The starting design was a helical minibinder of 65 residues directed against peptidyl-tRNA hydrolase from Dolichocephalovirinae.

Target sequence: MANDQNRDFTCCYLLMRVDLKSLCVGKAIAQAHHAGLQLEHDSKEWTSEQQAIFARYRKEARGFGTTITLAVTEQEMRAAMIRARDLGYLHGVVHDPEYPLVDGGFMHHIPLDTCAYVFGEKRFVENAVIGLDLLRRASLWQPVPKVPADG

Starting design: METEEEVKEKIEKALKELKEVNEDIYELYESAVRHLLLRGFSEDERTKKLQKLAKQIEEYLEAMR

The two are predicted to dock like this:
Amino acid sequence: MANDQNRDFTCCYLLMRVDLKSLCVGKAIAQAHHAGLQLEHDSKEWTSEQQAIFARYRKEARGFGTTITLAVTEQEMRAAMIRARDLGYLHGVVHDPEYPLVDGGFMHHIPLDTCAYVFGEKRFVENAVIGLDLLRRASLWQPVPKVPADG
Amino acid sequence: METEEEVKEKIEKALKELKEVNEDIYELYESAVRHLLLRGFSEDERTKKLQKLAKQIEEYLEAMR
């Protein structure tokens, strides 16, 4: 199934919360975009060795960066972030300070941690931070009709 | 102007009413409040963020009356 080349690739594991009932596929895609921007920003504060790994990431997928999205609860996301921190892996929590939600004609802006990333060489991140249980969570959503924008 | 304790009391009251009005929205705001209390914000910054949440919850509850 996996070959040796895939084990050597760098990867961003995006841990997307699926325990937010309001997080439709469109909002999840926007949060994933924010995670990519945050990964790029966070990389500026990494060591030279870590930035070299990020440079590999940018090259290995023709500049798109290999990203694997996994379904998580808040608890699973936070546990993975603690493991990443304690083991020294590159990570970040994506905080939307004004997560938008419309209900009953009212527009909410709720500060939420919507997703998180763990970044590095695929084999090491998989073994140390992600684990087999989360790796089996690649199916997040079924396609749904797009909800019309209010206003 | 408001102390953190005064704001926490307002939020707790608002969340209690919100839960009876819309449990799904309550869960989002409860999560947001819990998150703000667990992060390492300064007391002043945390109080401001809690005030904003309390105001938004109260405005929503008023709209739902």

All structures and binding effects described here were computed, and experiments might show otherwise. Residue numbers above 65 belong to the target, and lower ones to the binder unless stated.

The binder rested mainly on its second and third helices. Along helix 2, I25, L28, Y29 and A32 covered target L101, H108, I110 and P111, while D24 and R34 formed salt bridges with target K21 and E74. From helix 3, L53 touched P111 and Y60 hydrogen-bonded to D103. This design served as the first lead.

## Mutant 1: L53N/Q56N

L53N/Q56N was predicted to diminish binding, and the mutant could not be placed reliably. In helix 3, L53 had covered target P111 and Q56 had hydrogen-bonded to the H109 backbone. Short, polar asparagine may have offered too little grip at one position or too little reach at the other.

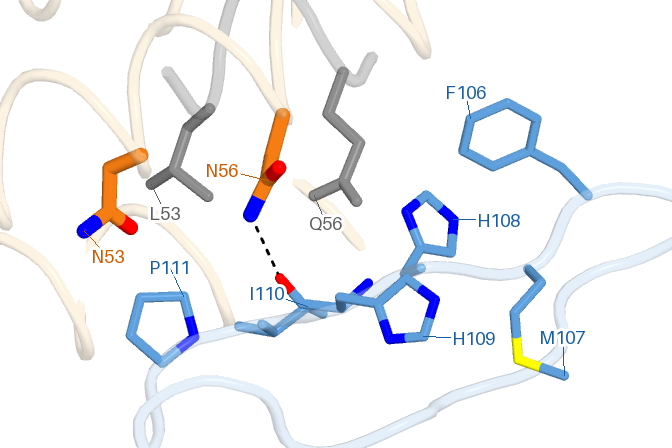
L53N/Q56N beside target F106, H108, H109 and P111, with old side chains in gray, new ones in orange and target residues in blue. These views use one predicted model apiece and draw its polar contacts as dashes; the description keeps to bonds found in a majority of the models.

## Mutant 2: L28V/L38W

Predicted affinity was higher for L28V/L38W. In helix 2, L28 had touched only target I110, whereas valine also met Y99, L101 and L112. L38 had lacked a stable partner, but tryptophan reached E74, Q75 and R78. Either a closer fit or the broad indole surface could have helped. This mutant became the current lead.

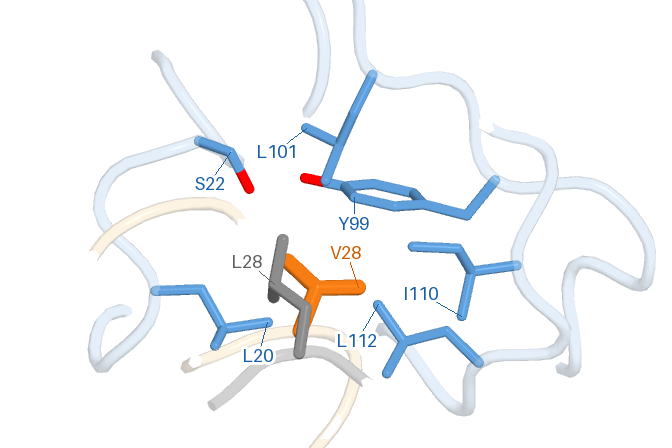
L28V among target Y99, L101, I110 and L112.

## Mutant 3: S31H/Y60H

S31H/Y60H was predicted to be severely damaging, and no reliable complex emerged. S31 had hydrogen-bonded to target R17 and E74, where an imidazole may have been too bulky. Y60 had bonded to D103 while lying against F106 and H108, a span that histidine might struggle to cover.

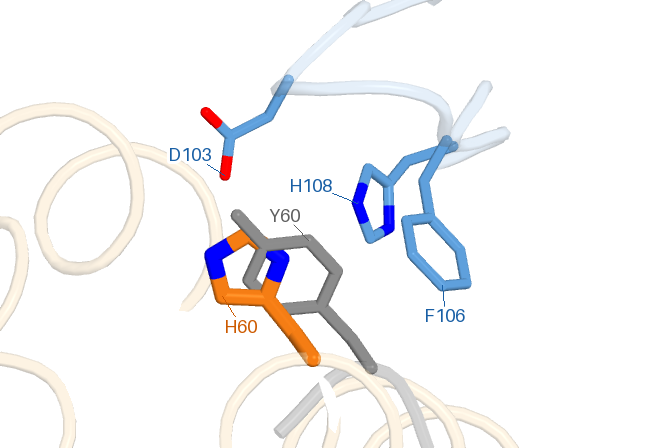
Y60H near target D103, F106 and H108.

## Mutant 4: D24Y/I25E

With D24Y/I25E, predicted binding was far weaker and the binder's placement uncertain. Early in helix 2, D24 had lain against target K21, and I25 against L101, D103 and H108. The pair removed an acid from beside a lysine and put one beside an aspartate, both plausibly unfavorable.

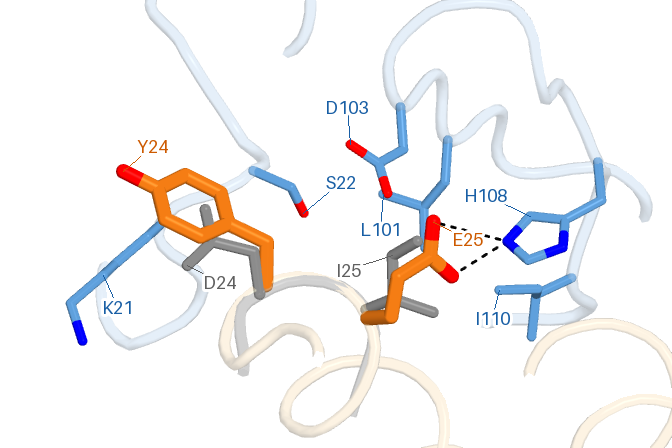
D24Y/I25E near target K21, L101, D103 and H108.

## Mutant 5: H35K/Y60N

H35K/Y60N lowered predicted affinity sharply, leaving no dependable model of the complex. H35 had hydrogen-bonded to target E74 and the D113 backbone. Lysine may have fitted poorly there despite the nearby acids, and asparagine lacked the ring that Y60 had set against F106 and H108.

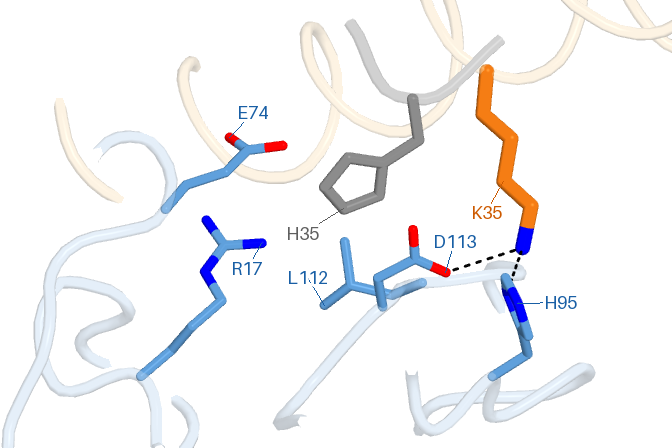
H35K near target E74, L112 and D113.

## Mutant 6: Y29F/R39E

Predicted binding was much weaker for Y29F/R39E, whose position on the target was unresolved. Phenylalanine lacked the hydroxyl available to Y29 for its hydrogen bond with target H108. In the loop after helix 2, glutamate replaced the arginine that had paired with D113, possibly turning attraction into repulsion.

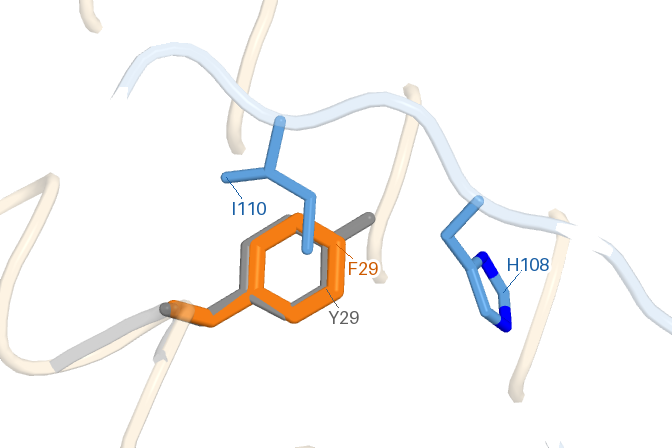
Y29F beside target H108 and I110.

## Mutant 7: N22S/R34W

N22S/R34W was predicted to be highly damaging. In the loop before helix 2, serine lost the hydrogen bond from N22 to target D103. W34 leaned on R78 but gave up the salt bridge to E74, which W38 also ceased to touch. Either lost polar link could have been responsible.

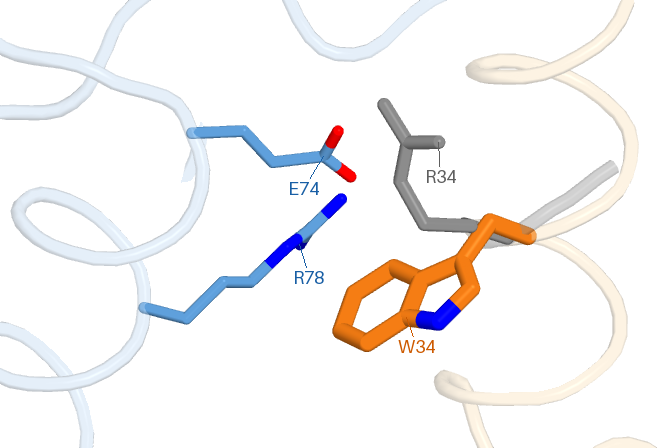
R34W near target E74 and R78.

## Mutant 8: H35S/Q56K

H35S/Q56K was predicted to boost binding. Serine gave up the hydrogen bond to target E74 but kept those contacts that H35 had made with L112 and the D113 backbone. K56 bonded to the backbone of H109, which Q56 had only grazed in the current lead. L36 also reached P111 and W38 reached I82, suggesting closer seating of helix 2. Both substitutions were carried forward.

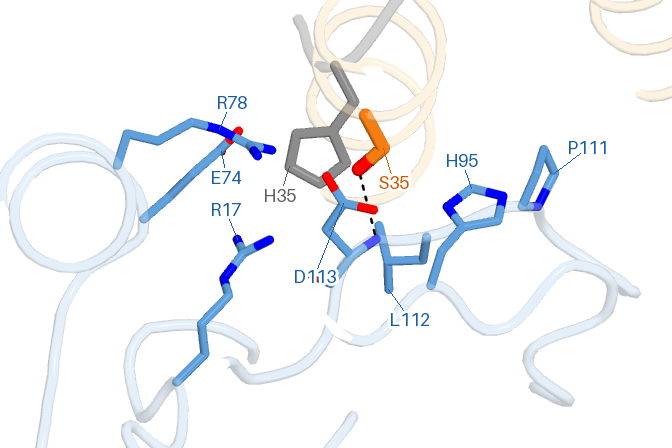
H35S near target E74, L112 and D113.

## Mutant 9: I25L/S35R

Predicted affinity was far lower for I25L/S35R. Leucine kept the partners of I25, while arginine traded the bond to the target D113 backbone for a salt bridge with D113 and a hydrogen bond to H95. However, D24 lost its salt bridge to target K21 and L36 left P111, so the long side chain may have shifted the helix.

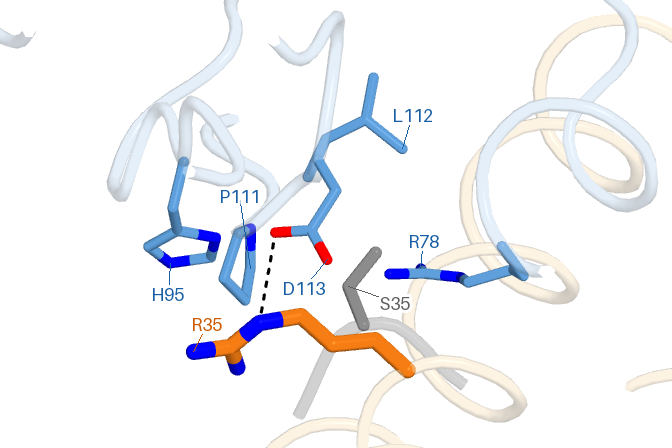
S35R near target H95, L112 and D113.

## Mutant 10: Y29I/S31K

Y29I/S31K was predicted to diminish binding greatly, and no trustworthy arrangement was found. Isoleucine could not reproduce the hydrogen bond from Y29 to target H108. Lysine replaced the small hydroxyl bridging target R17 and E74, probably bringing excess bulk and a positive charge near the arginine.

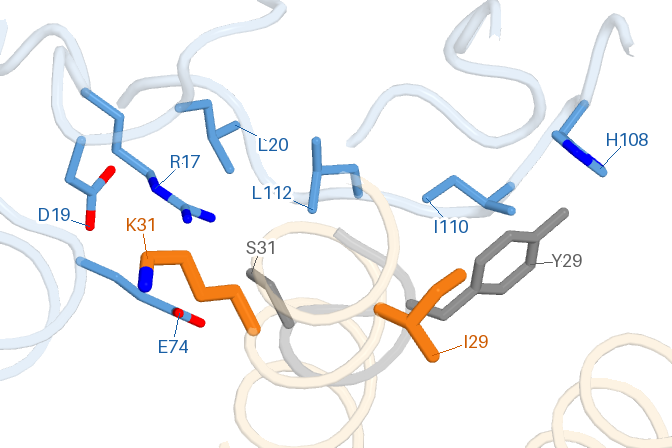
Y29I/S31K near target R17, E74, H108 and I110.

## Mutant 11: V28K/A32V

V28K/A32V made predicted binding much weaker. K28 kept the partners of valine and added target L20, but placed a charge among nonpolar residues. V32 pressed on P111, which alanine had only brushed. S35 lost its hold on L112 and the D113 backbone, consistent with crowding beneath helix 2.

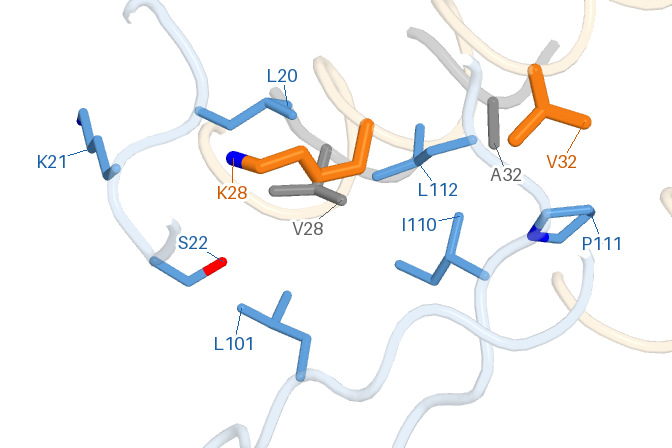
V28K/A32V among target L20, L101, I110, P111 and L112.

## Mutant 12: R39I/D44E

R39I/D44E was predicted to be advantageous. In the current lead, R39 had simply rested against target H95, and isoleucine did likewise. Neither acid at position 44, in helix 3, engaged the target consistently. The contacts therefore left the gain unexplained. This mutant became the current lead.

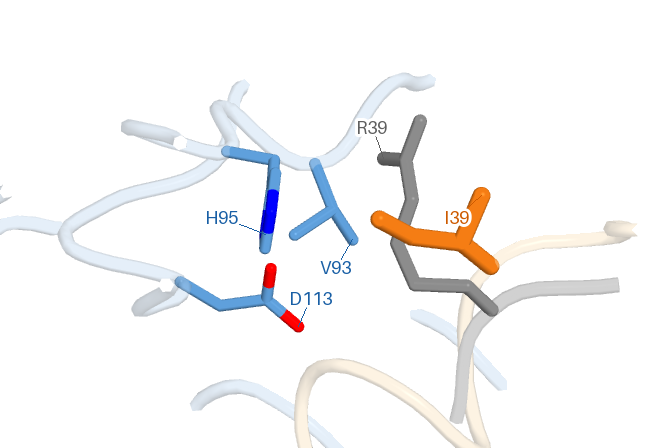
R39I near target V93, H95 and D113.

## Mutant 13: R34P/A63G

Predicted affinity was lower with R34P/A63G. Proline still touched target E74 but could not form the salt bridge, and glycine lost the contact between A63 and F106. Both residues also tend to destabilize helices, which may have added to the cost.

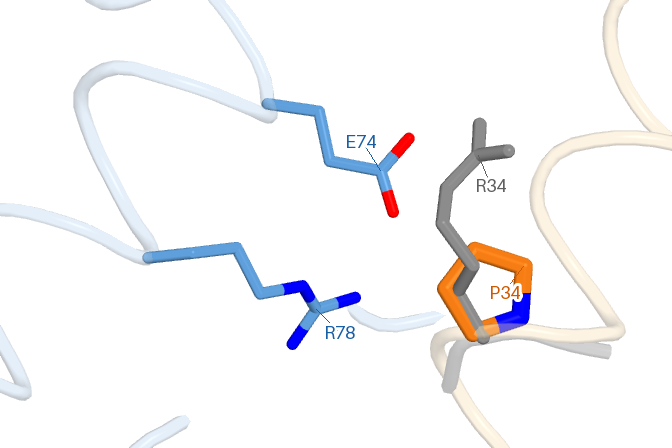
R34P near target E74 and R78.

## Mutant 14: I39Q/T47I

I39Q/T47I was predicted to be tolerated, with essentially unchanged binding. Glutamine stayed against target H95 and added a hydrogen bond to D113, while position 47 in helix 3 had no lasting partner before or after. The extra bond brought no evident net benefit, and the current lead was retained.

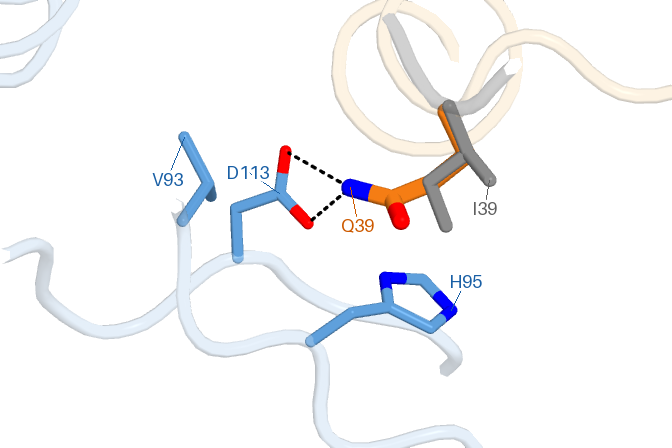
I39Q near target H95 and D113.

## Mutant 15: L53I/Y60H

For L53I/Y60H, predicted binding was far weaker. Isoleucine preserved the contact with target P111. Histidine still bonded to D103 but no longer reached F106, and I25 and V28 lost H108 and L112, respectively. The larger tyrosine ring may have helped seat both helices, although the branching of I53 could also have mattered.

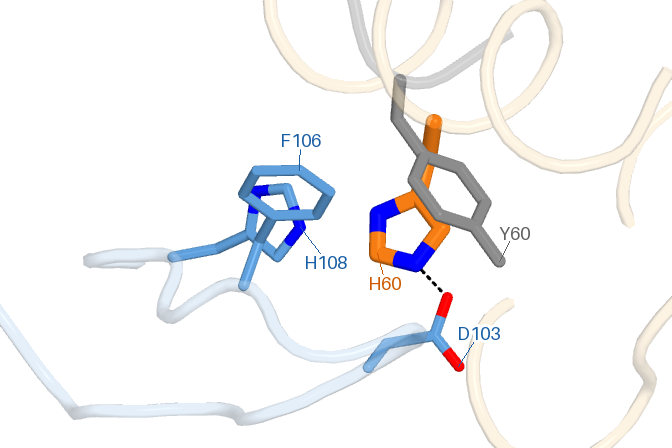
Y60H beside target D103, F106 and H108.

## Mutant 16: D24K/L36V

D24K/L36V was predicted to be damaging. Charge reversal removed the salt bridge with target K21, whereas V36 still touched P111 as leucine had. New salt bridges from K52 and K56 to target E98 apparently did not compensate.

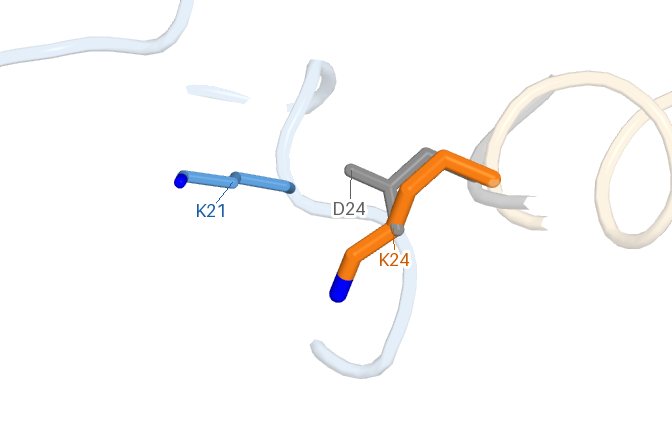
D24K near target K21.

## Mutant 17: V28T/W38F

V28T/W38F lowered predicted affinity. Threonine kept the contacts of valine but introduced a hydroxyl among target L101, I110 and L112. Phenylalanine retained R78, M81 and V93 but fell short of I82. Each substitution plausibly reduced nonpolar burial.

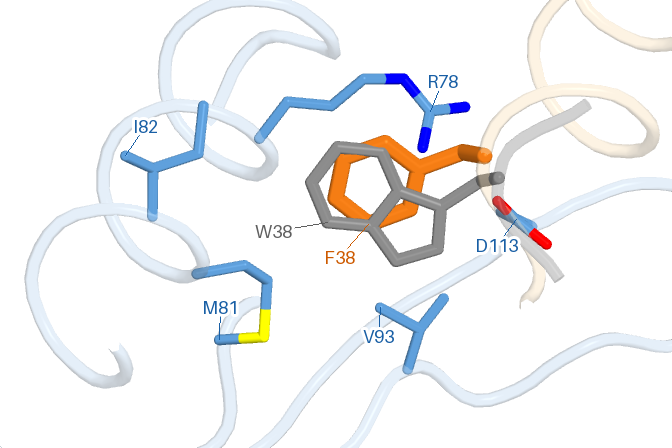
W38F near target R78, M81, I82 and V93.

## Mutant 18: I39A/Y60M

Predicted binding was weaker for I39A/Y60M. Alanine scarcely reached target H95, on which isoleucine had rested. Methionine kept H108 but lost F106 and the hydrogen bond to D103, suggesting that a flexible nonpolar chain could not stand in for the phenol.

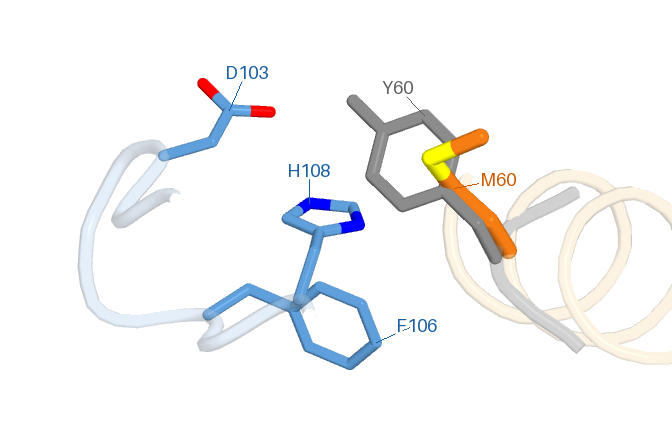
Y60M near target D103, F106 and H108.

## Mutant 19: V28F/R34Y

V28F/R34Y was predicted to diminish binding markedly. Phenylalanine added target L20, S22 and Y99 to the partners of valine, while Y34 touched E74 without a salt bridge. The lost ion pair, an oversized ring at position 28, or both may have outweighed the wider contact.

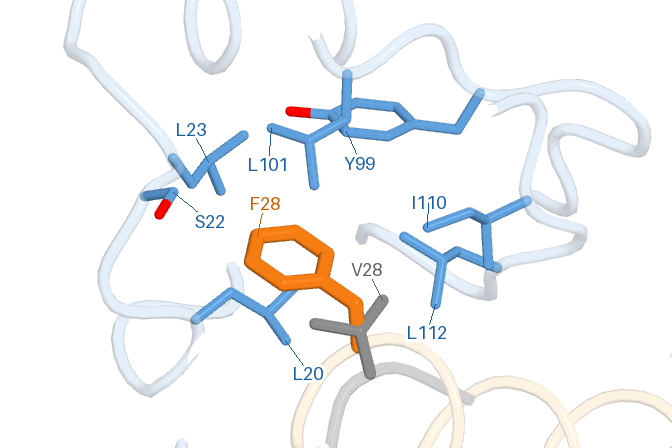
V28F among target L20, S22, Y99, L101, I110 and L112.

## The resulting design and what the predictions favored

The best design overall was mutant 12, which carried L28V/H35S/L38W/R39I/D44E/Q56K. Its predicted binding was far stronger than that of the starting design, and its interface was modelled with confidence.

Final design: METEEEVKEKIEKALKELKEVNEDIYEVYESAVRSLLWIGFSEEERTKKLQKLAKKIEEYLEAMR

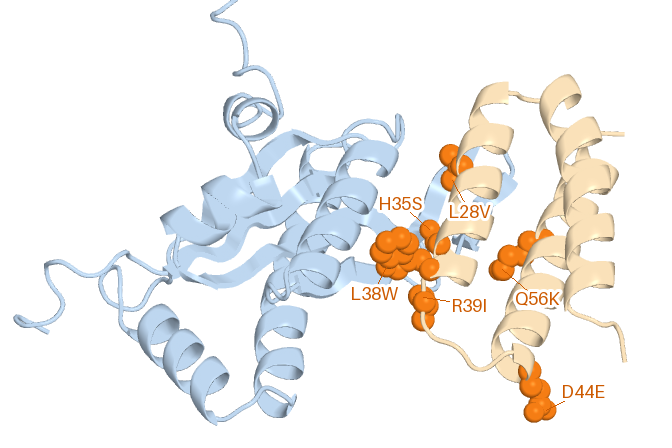
The final complex, with the target in pale blue, the binder in pale orange and the side chains that differ from the start as orange spheres.

Because substitutions came in pairs, the preferences at single positions remained inferences. The predictions favored a compact nonpolar residue at binder position 28 against target L101, I110 and L112, supported by I25, and a tryptophan at 38 spanning R78, M81, I82 and V93. They favored serines at 31, between target R17 and E74, and at 35, against the D113 backbone. Tyrosines at 29 and 60 combined ring contact with hydrogen bonds to H108 and D103, and leucines at 36 and 53 covered P111.

Around this core, the favored designs kept N22 bonded to D103, an acid at 24 for target K21, an arginine at 34 for E74 and a lysine at 56 reaching the H109 backbone. Position 39 accepted isoleucine or glutamine against H95. The predictions argued against polar or bulky residues at 28, long basic side chains at 31 and 35, replacement of either tyrosine, and giving up the salt bridges at 24 and 34 for contacts elsewhere.